Client: My target is a type III secretion protein from Alphaproteobacteria: MKIDPRKLKRAQLLERIRTVERSRSALAASEAEATRRRLFGVAERTRSLARHYARQDDAMTGTDLRGAKAMQDQLQQLCALSEQHAEEAEQRSDATMDELASAERRMRRAEEDRRSLARAIVADLER

My starting nanobody, numbered sequentially along its chain, is: DVQLQASGGGSVQAGGSLRLSCVASQNIERFFTMGWYRQVPGSQRERVALISNGKIKYAGSVEGRFTISRDNAKNSIYLQMNNLKPEDSAVYYCRASDPNAYWGQGTQVTVSS

In silico complex, binder last:
């Protein structure tokens, strides 16, 4: 019984498809990580701004307390929003890392299947 | 200059328990997120558990078996790992995040059948 050589060519094609899928997943993970860094940078700058105004408010008299409270509330809302966006970006970055890990496993399985078939064909030809 | 030091790894039999610790060189309240990741050689790192703003998330494969916790006074997070399985064997890393991501040195966990 002889192994059809076209099986090897189909296994090679599948391996190439899985390699392209892994590369696309790697790019998506890289882009998601860049977004995560940018949004944590926004969150950090927003937190720094809120702390700066809090120190200046310590020097204020009570005569402008209503306006100072309104400003503090707005800054706290902005901090919470920027932190929420950064956390969502981190969740997406982690999800793309999971997808990349899955794509890599599929690529390795296709490589192993191709190698096994190639060895079987060589062994059959030597008979 | 942030340093994270993970410890508590070791060898256990299936069904056993381990507790990992991660100690930060700075006040951990500064970070937006902290968590645990694991890696088997030849694979990408996998997130195991995350703690952020009072929210906790686990990978589905460890949910109900692993518990992440934080102790601000000791600048530490922990991972309690119960009912360990051979597929939990990996190097475990802690991570902390602000605009940068900081990674600890790994600690090896090996679970025997």
């Amino acid at each position: 019984m002889k192994i059809d050589p076209r099986k090897l060519k189909r296994a090679q094609l599948l391996e190439r498809i899985r390699t392209v899928e892994r590369s696309r997943s790697a790019l998506a993970a890289s882009e998601a990580e860049a977004t995560r860094r940018r949004l944590f940078g926004v969150a950090e700058r927003t937190r720094s701004l809120a702390r700066h105004y809090a120190r200046q408010d310590d020097a204020m008299t009570g005569t402008d307390l209503r306006g100072a409270k309104a400003m503090q509330d707005q800054l706290q809302q902005l901090c919470a929003l920027s932190e929420q966006h950064a956390e969502e970006a981190e969740q997406r970055s982690d999800a793309t890392m999971d997808e990349l890990a899955s794509a890599e496993r599929r690529m390795r399985r296709a490589e192993e299947d191709r190698r096994s078939l190639a060895r079987a064909i060589v062994a059959d030809l030597e008979r | 200059d942030v340093q994270l030091q993970a410890s508590g790894g070791g060898s256990v039999q299936a069904g056993g328990s381990l507790r990992l610790s991660c100690v930060a060189s700075q006040n951990i309240e500064r970070f937006f997120t902290m968590g645990w990741y694991r890696q088997v050689p030849g694979s990408q790192r996998e997130r195991v558990a995350l703690i952020s703003n009072g929210k906790i998330k686990y990978a589905g494969s460890v949910e109900g078996r692993f518990t992440i916790s934080r102790d601000n006074a000791k600048n530490s997070i922990y991972l309690q790992m119960n009912n360990l399985k051979p597929e939990d064997s990996a190097v475990y890393y802690c991570r902390a995040s602000d605009p940068n991501a900081y990674w600890g040195q790994g600690t090896q966990v090996t679970v025997s059948s």

Where does it sit?

Consultant: On a helical surface, where the target's Phe40 and Ala43 lie among charged residues, including Arg36, Arg37, Arg47, Glu44, Glu83, Glu87, Glu90 and Asp94. The binder's Phe32 and Pro99 both rest against Phe40, and its Arg95 pairs with Glu90 and Asp94. Every structure here, and every gain, loss or lack of change, is a computational estimate rather than a measurement.

Client: With that as the baseline, what do T33R in CDR1 and K57F in CDR2 do?

Consultant: The modelled interface deteriorates sharply. The binder's Thr33 hydrogen-bonds to the target's Glu90, while Lys57 has no stable partner. Arginine might seem suited to an acidic neighbour, but this mutant has no reliable placement, and either mutation could be responsible.

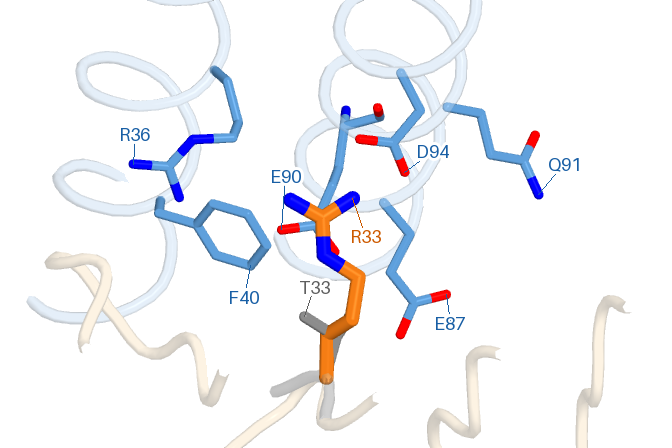
T33R laid onto the earlier pose near Glu87, Glu90 and Asp94, with the old side chain gray, the new one orange and target residues blue. In every panel, a dashed line is a polar contact in that particular model; the discussion ignores those that don't recur across predictions.

Client: D98S alone, in CDR3?

Consultant: It is predicted to bind far worse, with no dependable pose. The binder's Asp98 hydrogen-bonds to the target's Arg36 through its backbone, which serine also has, so that contact doesn't explain the loss.

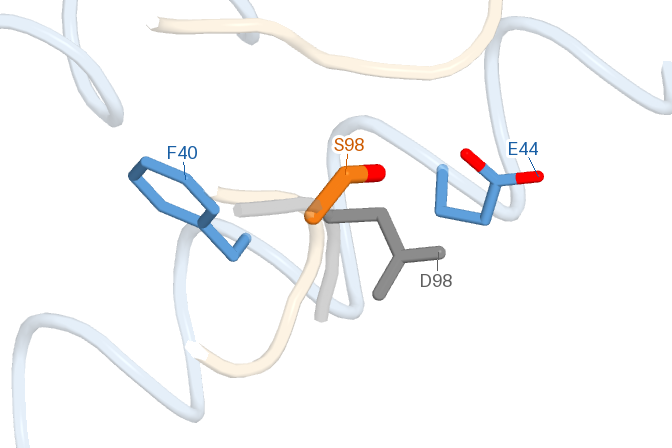
D98S with the target's Phe40 and Glu44.

Client: F32W with P99R?

Consultant: Predicted binding is much worse. The binder's Phe32 lies against the target's Phe40, Ala43, Glu44, Arg47 and Glu83, and Pro99 against Phe40 and Glu44. Adding bulk at one and charge at the other may disrupt this packing, though the pose is too uncertain to tell.

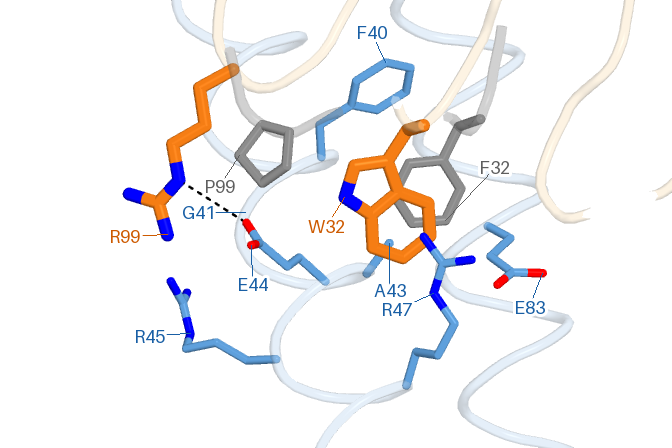
F32W and P99R near the target's Phe40, Glu44, Arg47 and Glu83.

Client: K57H and P99Y?

Consultant: The modelled interface deteriorates severely. The binder's Lys57 has no steady contact to lose, which casts some suspicion on replacing the compact proline beside the target's Phe40. Without a credible pose, that remains a guess.

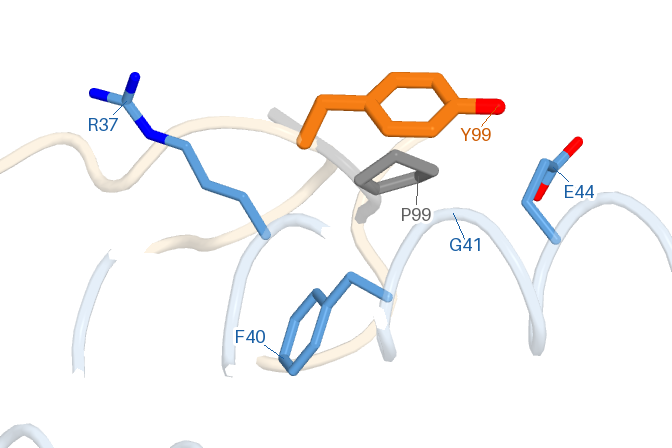
P99Y beside the target's Arg37, Phe40 and Glu44.

Client: N53R and K57Y, both in CDR2?

Consultant: This mutant is predicted to bind far worse and finds no convincing position. The binder's Asn53 only grazes the target's Glu83, so the old contacts say little about why.

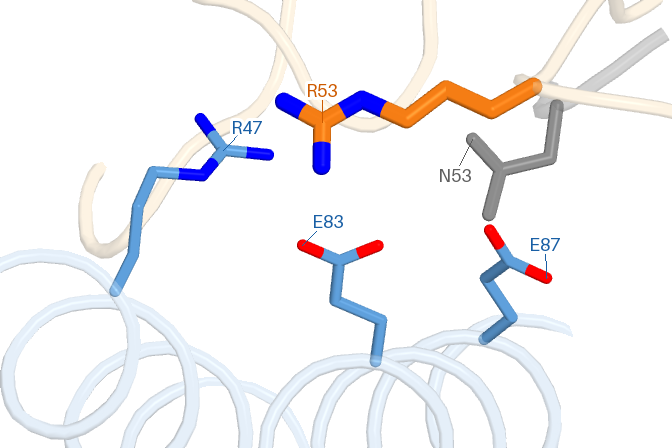
N53R laid onto the earlier pose, near the target's Arg47, Glu83 and Glu87.

Client: F32A with S97R?

Consultant: The modelled interface deteriorates greatly, leaving no trustworthy pose. Alanine removes the binder's ring from beside the target's Phe40, while a long arginine replaces the CDR3 serine that hydrogen-bonds to Glu90. Either could be costly.

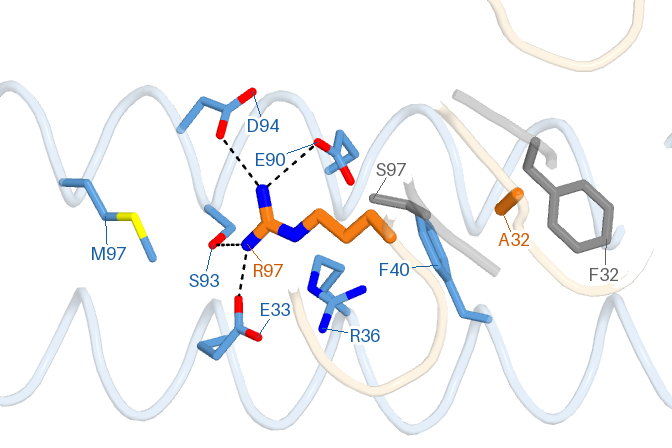
S97R and F32A, with the target's Arg36, Phe40, Glu90 and Asp94.

Client: S52N, in CDR2?

Consultant: It is predicted to bind much worse. The binder's Ser52 just brushes the target's Glu87. Asparagine is larger, but with the mutant's placement unresolved, I can't point to a clash.

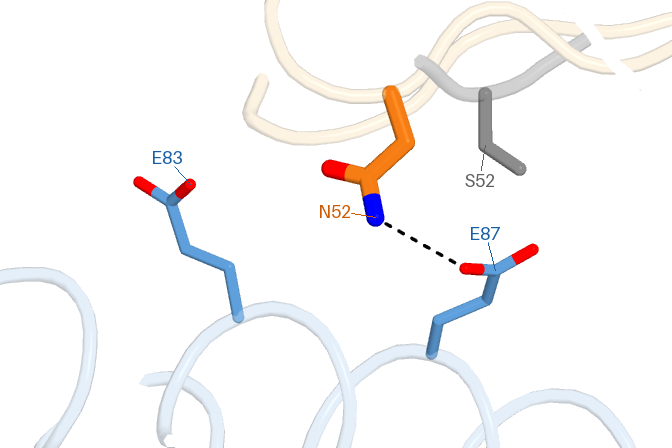
S52N near the target's Glu83 and Glu87.

Client: N53P together with K57H?

Consultant: Predicted binding is far worse, and no firm pose emerges. Neither original residue does much at the interface. Proline restricts the backbone and might reshape CDR2, but that is inference.

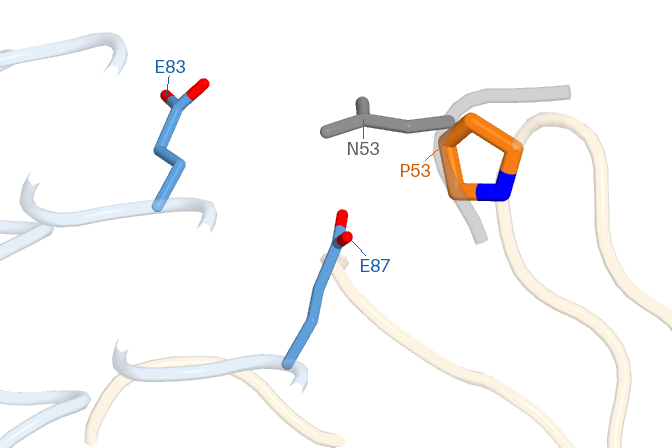
N53P near the target's Glu83 and Glu87.

Client: F32L and P99G?

Consultant: The modelled interface deteriorates drastically, with no clear docking position. Leucine lacks the flat ring that meets the target's Phe40, and glycine trades proline's packing for flexibility. Their effects can't be separated.

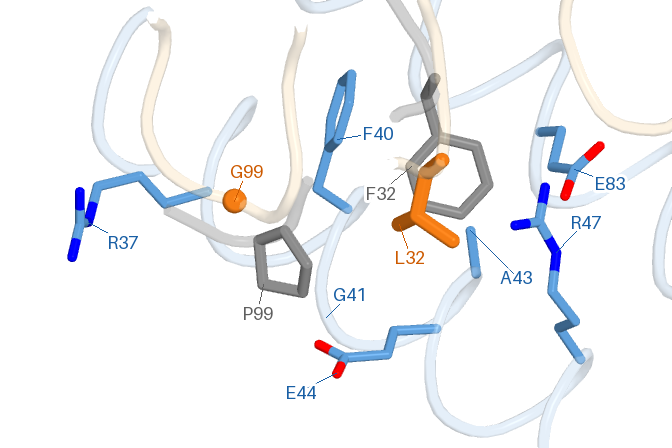
F32L and P99G around the target's Phe40, Ala43 and Glu44.

Client: S97H and P99Y?

Consultant: The pair is predicted to bind far worse. Aromatic rings replace the binder's small contacts with the target's Glu90 and Phe40. They may crowd CDR3, but there is no reliable model to confirm it.

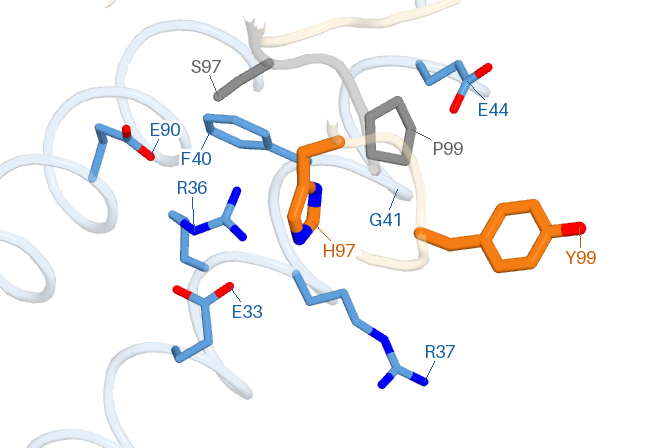
P99Y and S97H, with the target's Arg36, Phe40 and Glu90.

Client: R30Q and F32H, in CDR1?

Consultant: The modelled interface deteriorates steeply and the pose becomes uncertain. The binder's Arg30 hardly reaches the target's Arg47, whereas Phe32 packs broadly. Histidine keeps a ring there, though, and this pair can't assign it the blame.

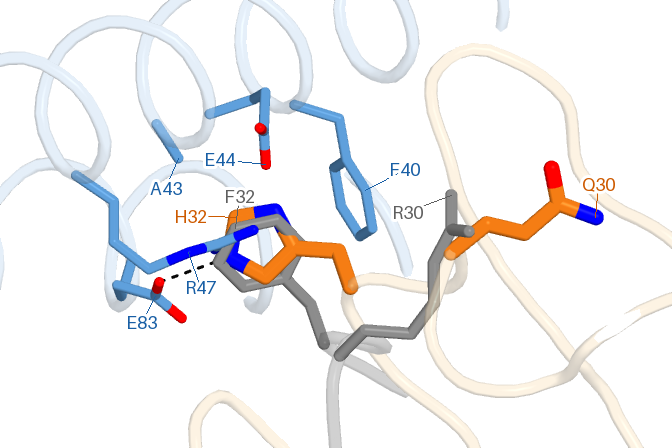
F32H and R30Q near the target's Phe40, Glu44 and Arg47.

Client: R95K and P99L, in CDR3?

Consultant: The modelled interface improves, and this becomes the baseline. Lys95 keeps the salt bridges to the target's Glu90 and Asp94, without arginine's close approach to the like-charged Arg36. Leu99 gives up proline's packing on Phe40 and Glu44, but its backbone hydrogen-bonds to Arg36 and Arg37, perhaps because the loop sits differently. Elsewhere, the binder's Asn53 gains contact with the target's Arg47, and its Tyr37 loses a hydrogen bond to Asp94. Either mutation could supply the gain.

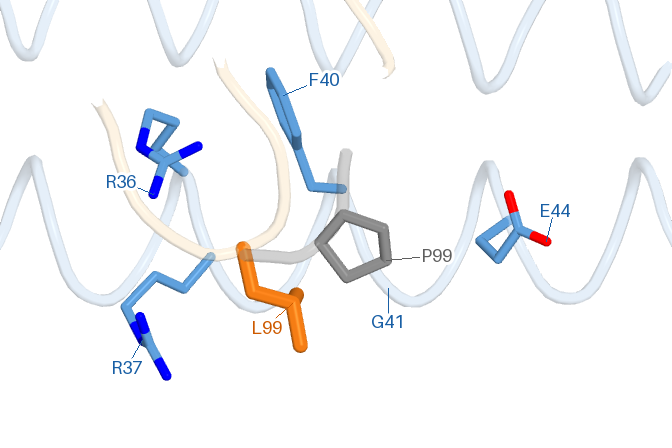
P99L with the target's Arg36, Arg37 and Phe40.

Client: N53D and L99F?

Consultant: This mutant is predicted to bind worse than the new baseline. Asp53 gains salt bridges to the target's Arg47 and Arg51 but loses asparagine's hydrogen bond to Glu83. Phe99 leans on Arg37, keeping only the backbone bond to Arg36, and the binder's Ser52 loses its bond to Glu87. New salt bridges don't guarantee a net gain.

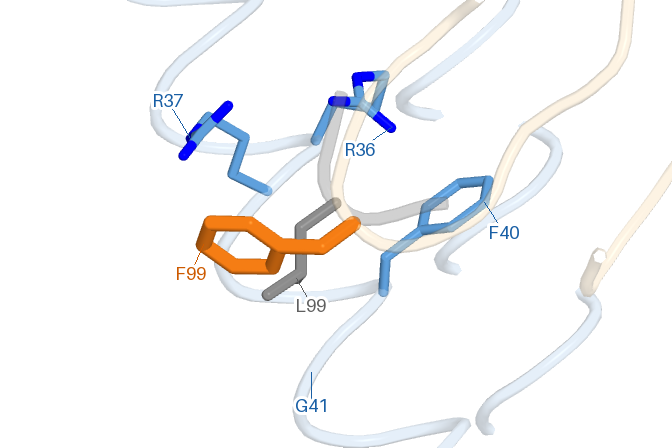
L99F beside the target's Arg36, Arg37 and Phe40.

Client: K95R with D98S?

Consultant: It is predicted to bind better, so both are carried forward. Arg95 keeps the salt bridges to the target's Glu90 and Asp94, and Ser98 keeps the backbone bond to Arg36. The binder's CDR1 gains contacts, including a backbone bond from Glu29 to the target's Arg47, while its framework Arg45 loses its hold on the target's Asp98.

This mutant differs from the earlier D98S mutant only by P99L, so leucine appears to make the serine acceptable. A mutation's effect can depend on its neighbours.

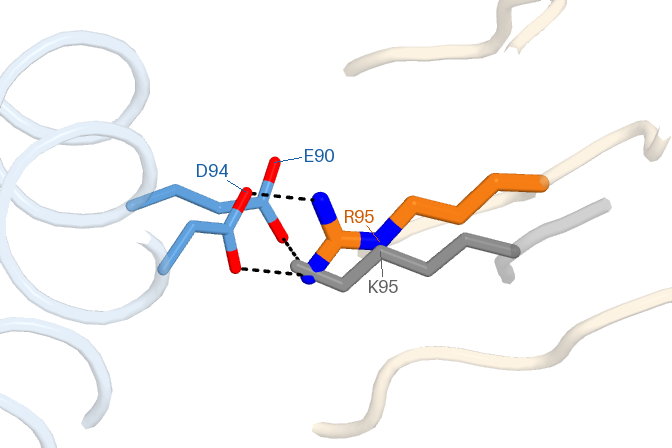
K95R with the target's Glu90 and Asp94.

Client: F32G by itself?

Consultant: The modelled interface deteriorates sharply. The binder's ring no longer covers the patch around the target's Phe40, and glycine makes only glancing contact with Arg47. The binder's Glu29 and Thr33 lose contacts too, suggesting that the ring helps seat all of CDR1.

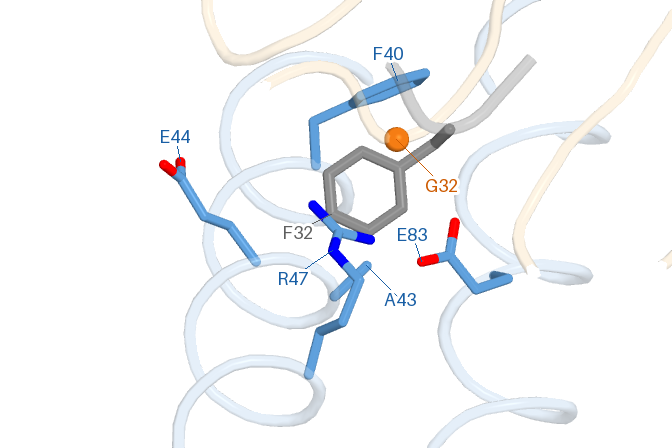
F32G with the target's Phe40, Ala43, Glu44, Arg47 and Glu83.

Client: And T33F?

Consultant: The modelled interface improves, making this the baseline. The binder gives up threonine's hydrogen bond to the target's Glu90, but Phe33 spreads across Phe40, Glu83, Ala86 and Glu87. Covering that surface, including the glutamates' carbon stems, appears to be worth more than the polar contact. The binder's Ser97 also gains packing against Phe40, and its Lys57 against Glu87.

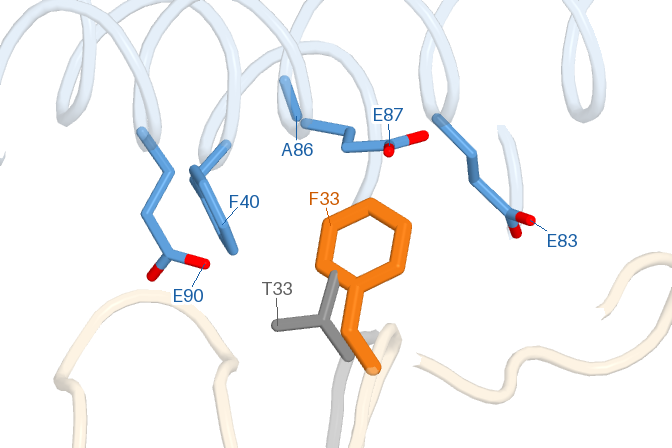
T33F among the target's Phe40, Glu83, Ala86, Glu87 and Glu90.

Client: F32Y?

Consultant: It is predicted to bind worse. Tyrosine keeps most of the binder's packing here but loses the target's Glu44, and its hydroxyl gains no hydrogen bond. That extra group may shift the ring or be partly buried without a partner.

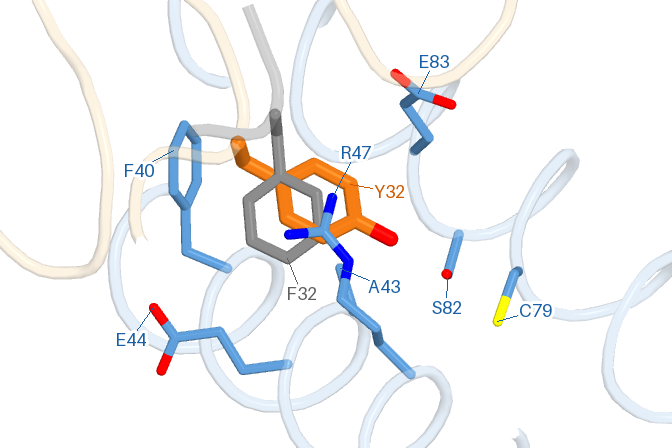
F32Y near the target's Phe40, Glu44, Arg47 and Glu83.

Client: L50V in CDR2, with S97T?

Consultant: The modelled interface deteriorates. The shorter Val50 loses leucine's contact with the target's Glu87. Thr97 keeps serine's contacts and adds packing on Glu90, while the binder's Phe33 loses Glu83. Lost packing is a plausible cause, but neither mutation is isolated.

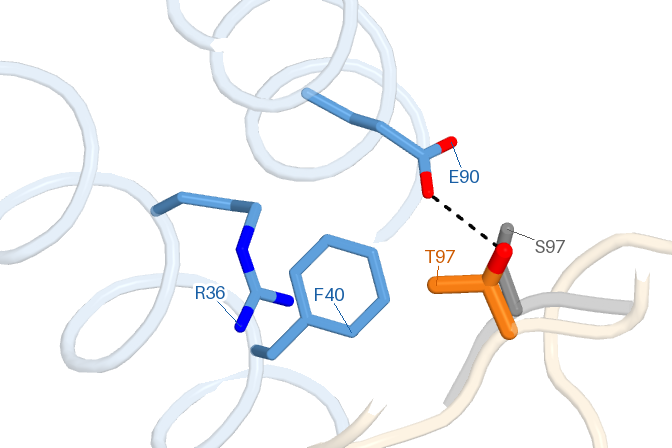
S97T with the target's Arg36, Phe40 and Glu90.

Client: F31W and F32H, in CDR1?

Consultant: Predicted binding is about unchanged, and the baseline stays. Trp31, like the phenylalanine before it, only skims the target's Arg47. His32 preserves the ring's packing and adds hydrogen bonds to Glu44 and Glu83, which may offset the cost of burying a more polar ring. Histidine can therefore fit in this background, despite its poor showing alongside R30Q.

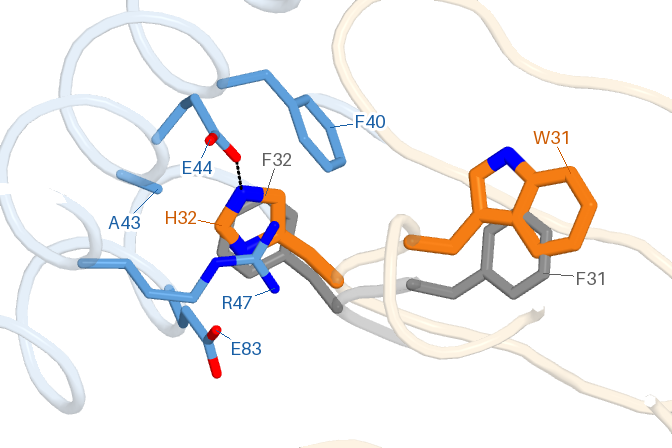
F32H and F31W, with the target's Phe40, Glu44, Arg47 and Glu83.

Client: Which design is best overall?

Consultant: The one carrying T33F, D98S and P99L, with Arg95 restored. It is predicted to bind far better than the start, with moderate confidence in the modelled interface.

Its sequence is: DVQLQASGGGSVQAGGSLRLSCVASQNIERFFFMGWYRQVPGSQRERVALISNGKIKYAGSVEGRFTISRDNAKNSIYLQMNNLKPEDSAVYYCRASSLNAYWGQGTQVTVSS

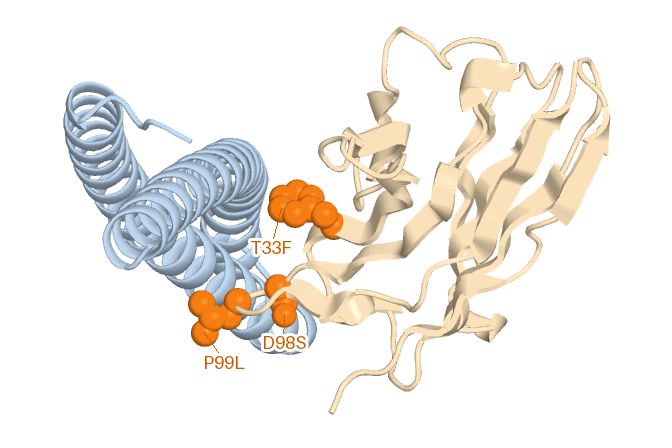
The final complex, with the target pale blue, the binder pale orange and side chains that differ from the start as orange spheres.

Client: So what does this target want from a binder?

Consultant: The predictions favor aromatic rings at binder positions 32 and 33, covering the target's Phe40 and its surroundings. Phenylalanine suits both, and histidine can serve at 32 alongside Trp31. They also favor a positive side chain at 95 for the target's Glu90 and Asp94, and a small hydrogen-bonding one at 97 for Glu90. Leucine is the preferred residue at 99, where its backbone meets Arg36, and serine at 98 is favored only in its company. Around the target's Glu87, the best model uses the binder's Leu50 for packing and its Arg47, Lys55 and Lys57 for salt bridges.

The predictions argue against removing the ring at 32 or making it tyrosine. Large residues at 97, aromatics at 99 and replacements for Lys57 also fare poorly, though only ever in pairs, so those warnings are less certain.